# Designing a minibinder against a YbgC/FadM thioesterase

The target is a YbgC/FadM family acyl-CoA thioesterase from Pseudomonadota, possibly a single domain of it.

Target sequence: MLRHLYSTYVYMDDTDSGGYVYHANYLRFAERARTEMLRDQGIDQRFLQQSRSMFFVVRECKIDYLLPARLDDFLEIQTEIYEVTGTRLFLTQKILRDHVEVTNLSLTLVLVSEGGRPLRIPAFLREALSGIIMN

Starting binder, 87 residues: GNIPNSESLKDADGDKVSPKSMEAKLEKDKLKIVANYKVEGLPGPVVVIFDESQLKDLKVEDGLEKVMEKVDERALELVKKLKEAAR

Predicted starting complex, target first:
């Protein structure tokens, strides 16, 4: 299954008045990491929406806030897909600073049409998410 | 500016309110949020529960981070009530 690493510094607009990452912004870091994971597989959000009339939505999310991160910290977001069914994508994300986990997430994503109807994950997307080229 | 600082979020008494976890679940036609906070001055966790009727106007671009801003506001309201009841 697909694994991915995304890295970013914490910027001023990611933090509160005390210089710590506002806890909801960890969800933004996680979303960017997932976006870049798909982009590295040749799949961007505009292509899915405009060419295929589909996009991913979060069906379920768990997040644990373990340690704070601060302005100018360098964060690494590790994304791992551990299951892809006919309709759902299951993944974990770990946000690390200096190899220490500051936040973790567990997510279930579903693919939906422009009208909000759940879709089966098509073969080209399943192959990209698995990291396996099928002949 | 609604809630100025989540990692140093403070109630009316200046006590620290710390988010510890959040779980969000969207099942067909219902969204439910459960969030846990540790609050200085209270013996146990503060648990905030939201249902879909309170969250149905969320936009896709707002995402779960905007939800957490609203959950933080509710947490502060609940902490105030709990401390008033304890006095």
């Amino acid at each position: 299954m697909l694994r991915h690493l995304y890295s970013t510094y914490v910027y001023m607009d990611d933090t509160d008045s005390g210089g710590y990452v506002y806890h909801a912004n960890y969800l933004r870091f996680a979303e960017r990491a997932r976006t870049e994971m798909l982009r590295d597989q040749g799949i961007d959000q505009r292509f899915l929406q405009q060419s295929r009339s589909m996009f991913f939505v979060v069906r379920e999310c768990k997040i644990d806030y373990l340690l704070p991160a601060r302005l100018d910290d360098f964060l690494e977001i590790q994304t791992e897909i551990y299951e892809v069914t006919g309709t759902r994508l299951f993944l974990t994300q770990k946000i690390l600073r200096d190899h220490v986990e500051v936040t973790n997430l567990s997510l279930t994503l579903v693919l939906v049409s422009e009208g909000g109807r759940p879709l089966r994950i098509p073969a080209f997307l399943r192959e990209a998410l698995s990291g396996i080229i099928m002949n | 500016g609604n809630i100025p600082n989540s990692e140093s979020l403070k109630d009316a008494d200046g006590d620290k309110v710390s988010p510890k976890s959040m779980e969000a679940k969207l099942e067909k036609d219902k969204l439910k949020i459960v969030a846990n906070y540790k609050v200085e001055g209270l013996p146990g966790p503060v648990v905030v529960i939201f249902d879909e009727s309170q969250l149905k106007d969320l936009k896709v671009e707002d995402g779960l981070e905007k939800v957490m801003e609203k959950v933080d506001e509710r947490a502060l309201e609940l902490v105030k009530k709990l401390k008033e009841a304890a006095r």

The target's site comprises a strand (V57 to Y65), a helix face (H23 to E31) and a loop (D16 to Y22). The binder pairs its own strand with the target's, rests a helix against the helix face, and reaches the loop with its N-terminal segment. All structures here are modeled, so every binding effect is a prediction rather than a measurement.

Each round makes substitutions in the current lead, initially the starting binder, and is compared with it.

## The helix face and the neighboring loop

What happens in round 1, with S8N in the binder's N-terminal loop and M68F in its helix?

Prediction: binding is stronger, and this becomes the current lead. N8 gains contact with target D16. Where methionine lay against target H23 and A24, F68 reaches L27 and I63. A ring plausibly suits those hydrophobic neighbors, though either substitution could be responsible.

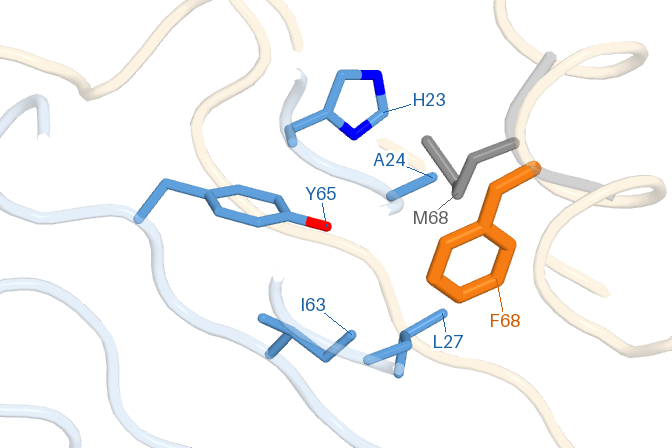
M68F near target H23, A24, L27, I63 and Y65, with the old side chain gray, the new one orange and target residues blue. Only one of the repeated predictions is pictured each time, with dashes for its possible hydrogen bonds; some don't hold up in repeat predictions, and the text doesn't count them.

Does E7D, in the same binder loop, matter in round 2?

Prediction: binding is essentially unchanged, and the current lead stays. Glutamate rested on target Y20, while the shorter aspartate keeps the charge but only grazes Y20 and D16.

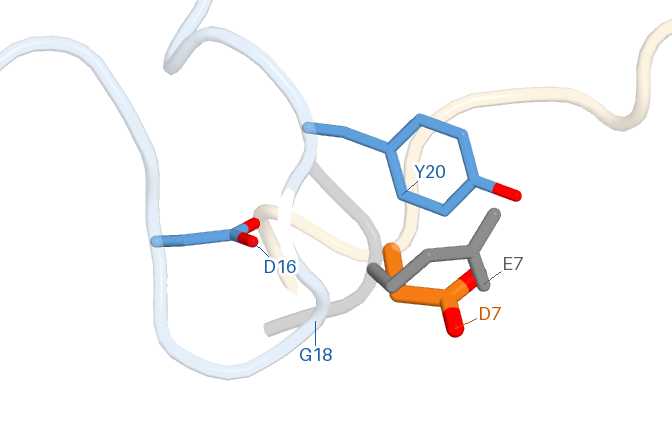
E7D beside target D16, G18 and Y20.

## The paired strands and their surroundings

How does round 3 fare with M22W in the binder's strand and D72W in its helix?

Prediction: binding is much weaker. W22 keeps the backbone hydrogen bond to target I63 but trades contact with H23 for Y65. W72 gives up aspartate's hydrogen bonds to target Y22 and H23 and finds no steady partner, a likely cost.

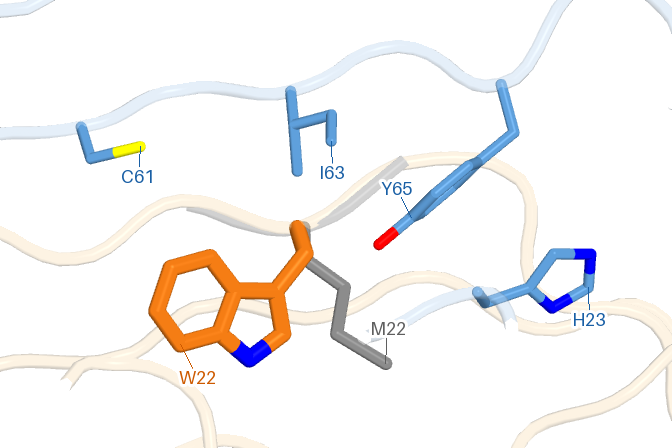
M22W among target H23, C61, I63 and Y65.

What about M22F alone, in round 4?

Prediction: weaker binding. The side chain moves from target H23 to I63, while binder F68 loses I63. The two rings may be competing for one surface in this pose.

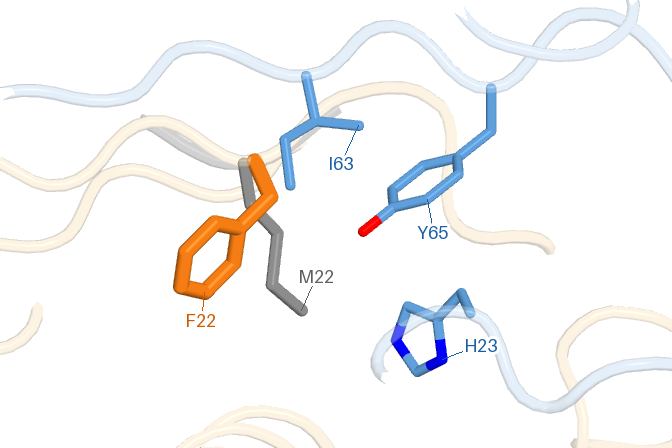
M22F with target H23, I63 and Y65.

Round 5 combines E7M in the binder's loop with P19Y in its strand. What follows?

Prediction: binding weakens sharply. M7 still touches target Y20. Y19 keeps proline's contacts with target H23 and Y65 and adds a hydrogen bond to H23, but binder D72 no longer packs against that histidine. The new bond may come at the expense of a neighbor's fit.

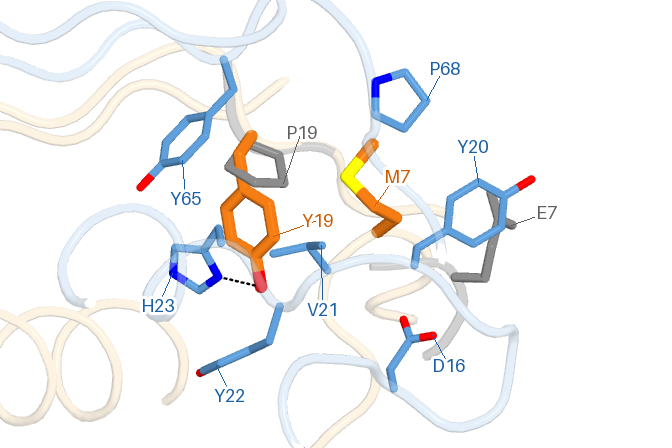
P19Y and E7M near target D16, Y20, Y22, H23 and Y65.

What if M22F comes with the loop substitutions P4N, D57E and V60I, as in round 6?

Prediction: binding is stronger, and all four enter the current lead. The pose shifts, and F22 leaves target H23 for I63 and Y65. N4 only brushes the target loop, but the loop before the binder's helix now engages: E57 meets target V57, L58 lies along V58, R59 and E60, and I60 covers A24, L27 and R28. This broader footprint may explain the gain, which cannot be assigned to one substitution.

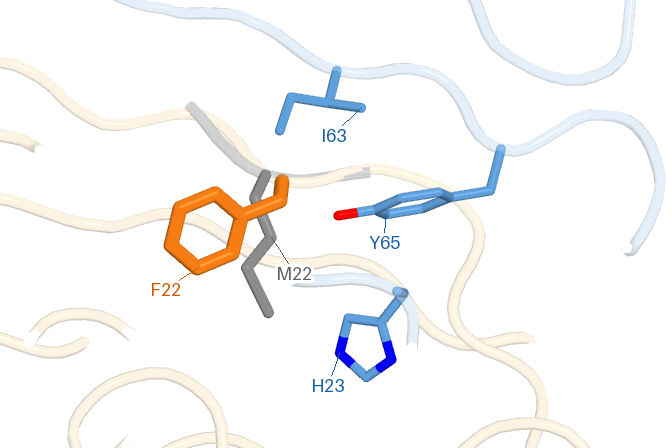
M22F alongside target H23, I63 and Y65.

## Around target H23 and Y65

Where does round 7 land, with N5K and N8L in the binder's loop, E23Q in its strand and F68Y in its helix?

Prediction: binding is weaker, in a shifted pose. K5 swaps a hydrogen bond to target D16 for contact with Y22, L8 has no steady partner, and Q23 stays on target K62. Y68 hydrogen-bonds to target Y65 but leaves L27.

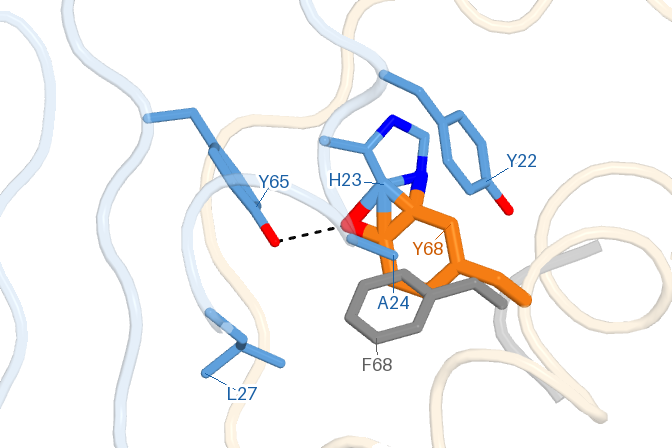
F68Y near target Y22, H23, A24, L27 and Y65.

And F68Y by itself, in round 8?

Prediction: much weaker binding. The tyrosine again bonds to target Y65 and loses L27, and binder F22 also loses Y65. Accommodating the hydroxyl seems to cost more hydrophobic packing than the bond repays.

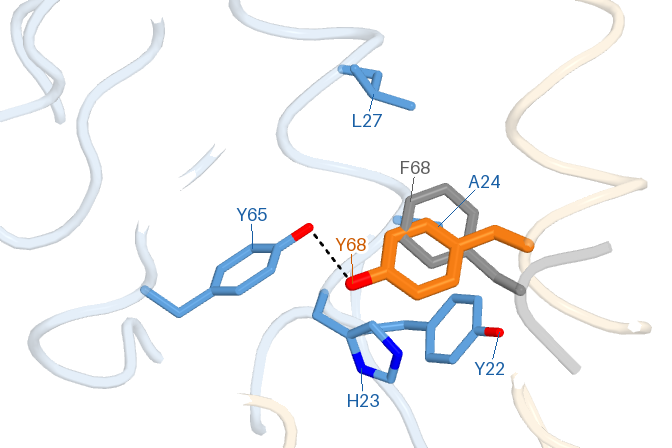
F68Y with target Y22, H23, A24, L27 and Y65.

In round 9, what do N8R in the binder's loop and P19Y in its strand do?

Prediction: binding is far weaker. R8 reaches target D16, which asparagine no longer did, and Y19 keeps H23 and Y65. Further along the strand, however, binder F22 loses target I63 and Y65, and binder L26 loses its backbone pairing with R59.

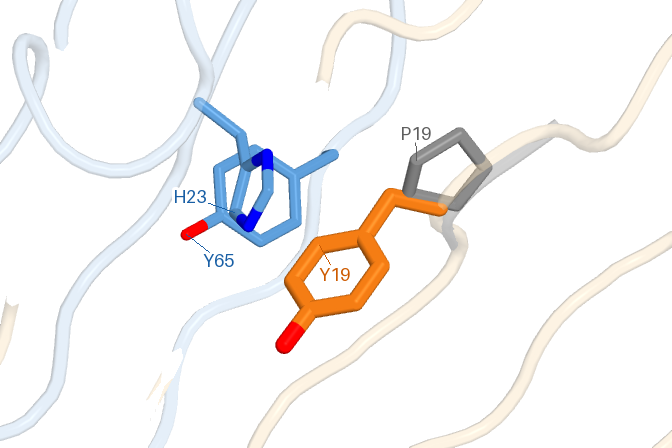
P19Y beside target H23 and Y65.

How does P19T compare with the current lead in round 10?

Prediction: it is predicted to bind much more weakly. Threonine retains both of proline's contacts and hydrogen-bonds to target H23, yet binder F22 again slips off I63 and Y65. Since both small and large replacements accompany losses, proline's constrained backbone may be what matters.

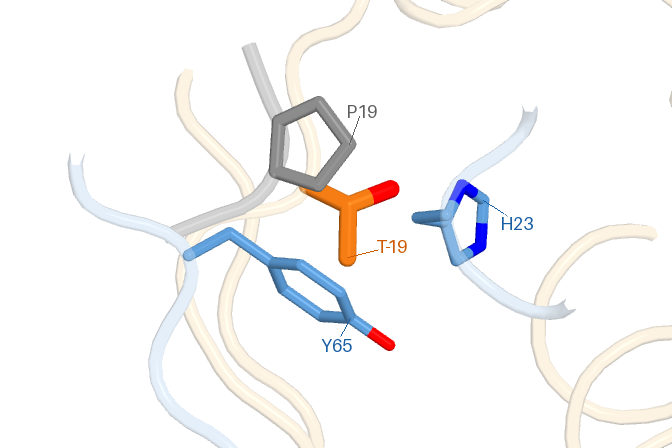
P19T beside target H23 and Y65.

## The flanking loops and the strand between them

What does E7D do to the current lead in round 11?

Prediction: binding is weaker. Glutamate now spans target Y20 and P68, whereas aspartate reaches only Y20. Binder E57 and L58 also lose contacts. Length may count here because there is a P68 contact to lose, unlike in round 2.

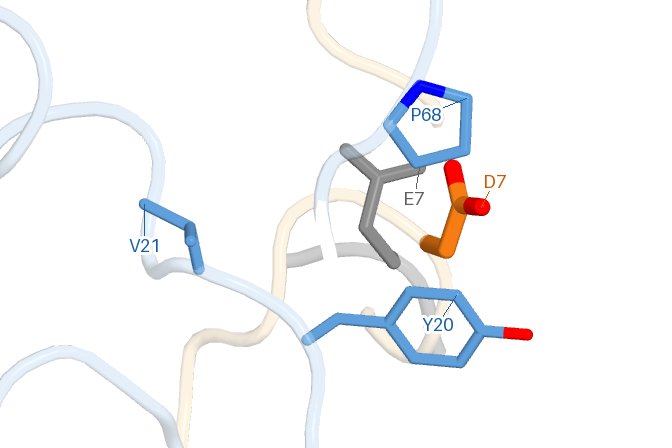
E7D near target Y20, V21 and P68.

Round 12 restores the original strand residue with F22M. What is the effect?

Prediction: weaker binding results. Methionine returns to target H23, abandoning I63 and Y65, and binder E57 and L58 lose contacts. Phenylalanine is therefore favored in this background although it was not in round 4, perhaps because it now reaches Y65 too.

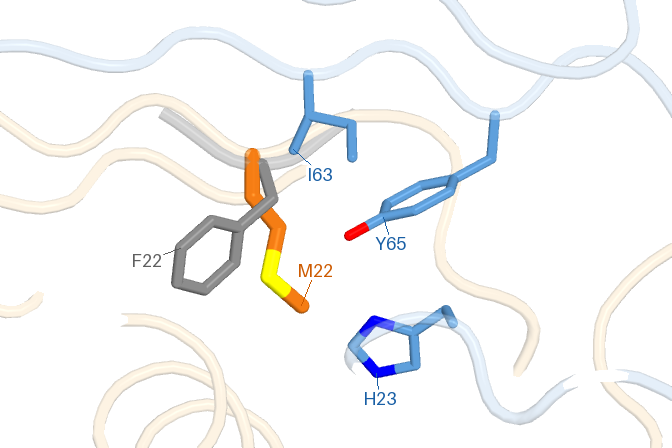
F22M with target H23, I63 and Y65.

What comes of L58Y, in the loop before the binder's helix, in round 13?

Prediction: binding becomes weaker. Leucine lay along target V58, R59 and E60, but tyrosine touches G116 instead, and binder I60 loses target A24. The larger ring apparently fits the strand less well.

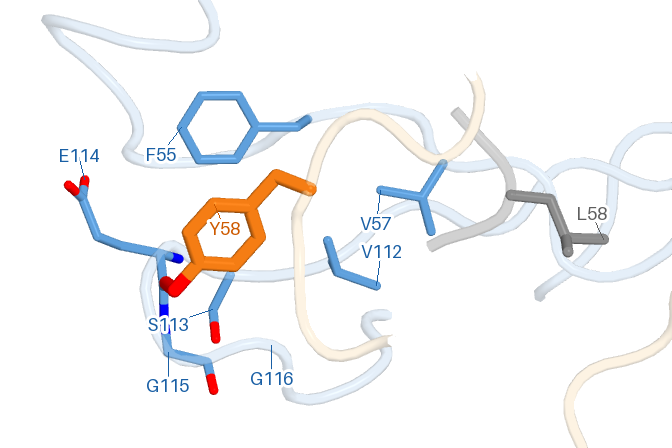
L58Y near target F55, V57 and V112 to G116, with the old binder laid onto the new pose.

How does round 14 turn out, with E7L and E61Q in the binder's loops and F22K and A24G in its strand?

Prediction: binding is far weaker, and the pose moves. L7 leaves target Y20 and P68 for D16. K22 and G24 keep their backbone bonds to target I63 and C61, but lysine loses the ring's packing. Q61 removes a like-charge pairing with target E31, and any benefit is outweighed.

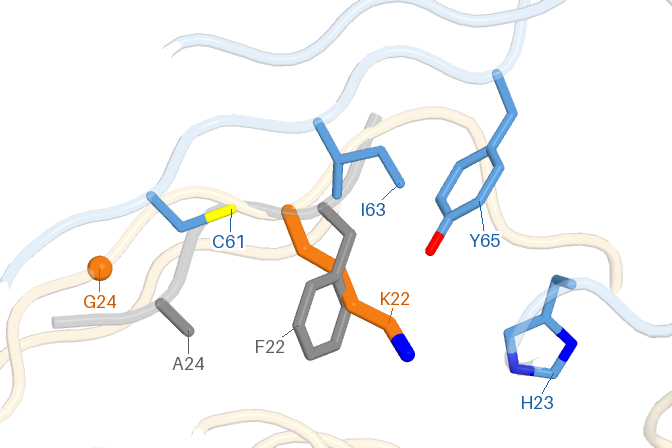
F22K and A24G opposite target H23, C61, I63 and Y65.

## The binder's helix end and the strand edge

Does A85K, near the end of the binder's helix, make a difference in round 15?

Prediction: binding is stronger, and K85 joins the current lead. Neither alanine nor lysine steadily touches the target, so the contacts do not explain this result.

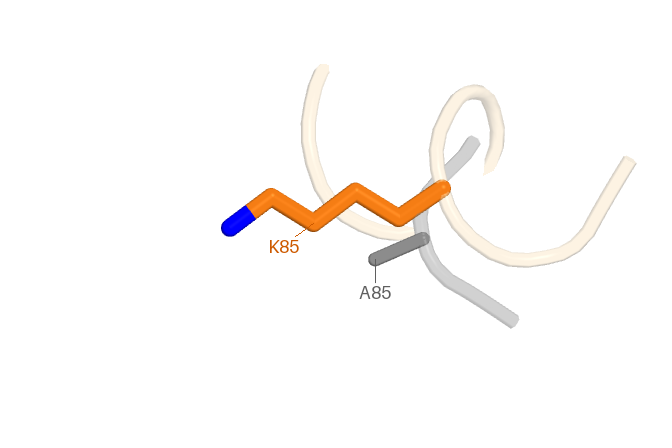
A85K, with no target residue close enough to be drawn.

Round 16 brings N2K and S6P to the binder's loop and K20T and F22I to its strand. Which way does it go?

Prediction: toward weaker binding, with an altered pose. K2 skims target M12 and D13, P6 meets Y22, and T20 preserves the backbone bond to Y65. I22 packs against target Y65 but no longer I63, and binder I60 loses target A24 and R28. No single cause can be separated out.

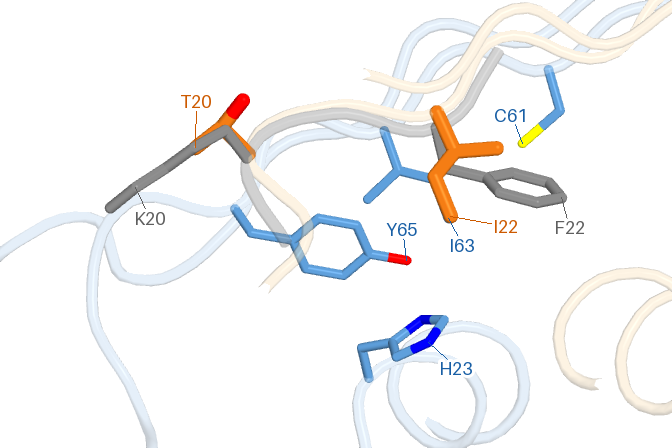
F22I and K20T opposite target H23, C61, I63 and Y65.

What about L26M, further along the binder's strand, in round 17?

Prediction: binding is much weaker. Methionine still touches target R59, but the pose shifts and its backbone bond goes to E60 instead. Binder L58 also loses its backbone pairing with target V58. Branched leucine may hold this end of the strand in place better than a flexible chain.

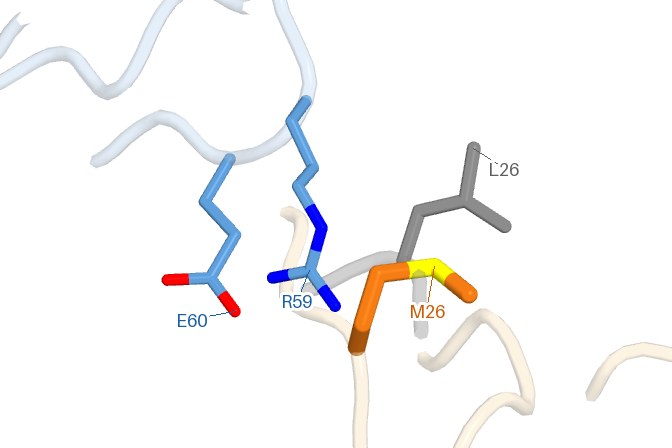
L26M near target R59 and E60, with the old binder laid onto the new pose.

In round 18, what follows from E23L and K25M in the binder's strand, with E69N and D72G in its helix?

Prediction: far weaker binding, in a displaced pose. L23 touches target E60 as well as K62, and N69 remains marginal. M25 cannot form lysine's salt bridge to target E60, and G72 forfeits the hydrogen bonds to Y22 and H23. These polar losses probably contribute, though neither is tested alone.

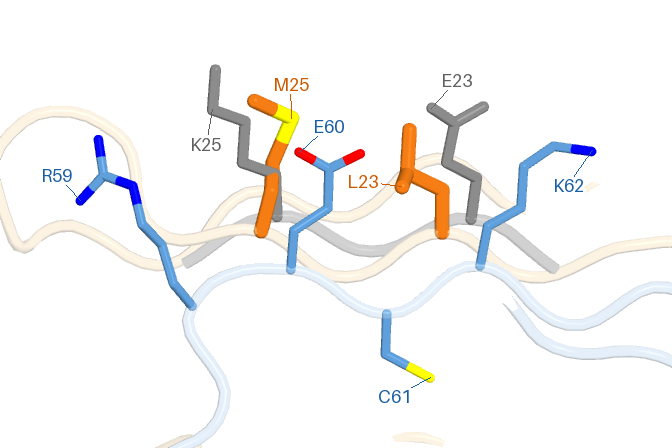
E23L and K25M opposite target R59, E60, C61 and K62.

## What the target asks of a binder

The best design is the current lead from round 15, carrying P4N, S8N, M22F, D57E, V60I, M68F and A85K. Its predicted binding is much stronger than the starting binder's, and its interface is modeled with confidence.

Final sequence: GNINNSENLKDADGDKVSPKSFEAKLEKDKLKIVANYKVEGLPGPVVVIFDESQLKELKIEDGLEKVFEKVDERALELVKKLKEKAR

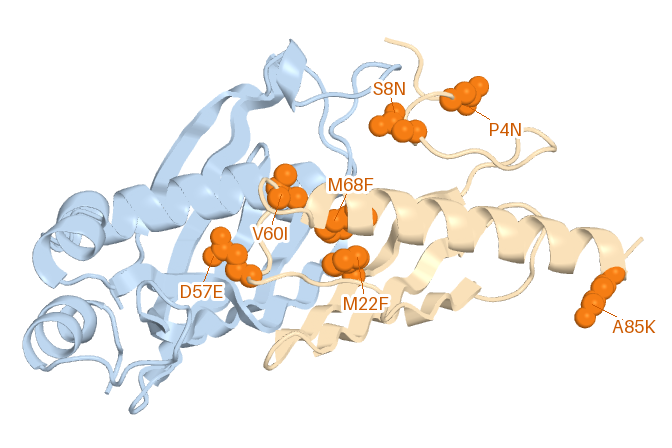
The final complex, with the target pale blue, the binder pale orange and side chains that differ from the start as orange spheres.

The predictions favor continuous backbone pairing, with binder K20, F22, A24, L26 and L58 bonded to target Y65, I63, C61, R59 and V58. Proline is preferred at binder position 19, and leucine at 26 and 58.

They also favor hydrophobic cover beside that strand: binder F22 over target I63 and Y65, F68 over H23, A24 and L27, and I60 over A24, L27 and R28. The preference for F22 depends on its surroundings.

Polar contacts complete the modeled interface. Binder D72 hydrogen-bonds to target Y22 and H23, binder K25 pairs with target E60, and binder E61 and E65 pair with target R28. None is tested in isolation.

The predictions argue against a hydroxyl on binder F68, a tyrosine at 58, a methionine at 26, replacing P19, and shortening E7 once it reaches target P68. Above all, they disfavor gaining a hydrogen bond at the cost of the packing around it.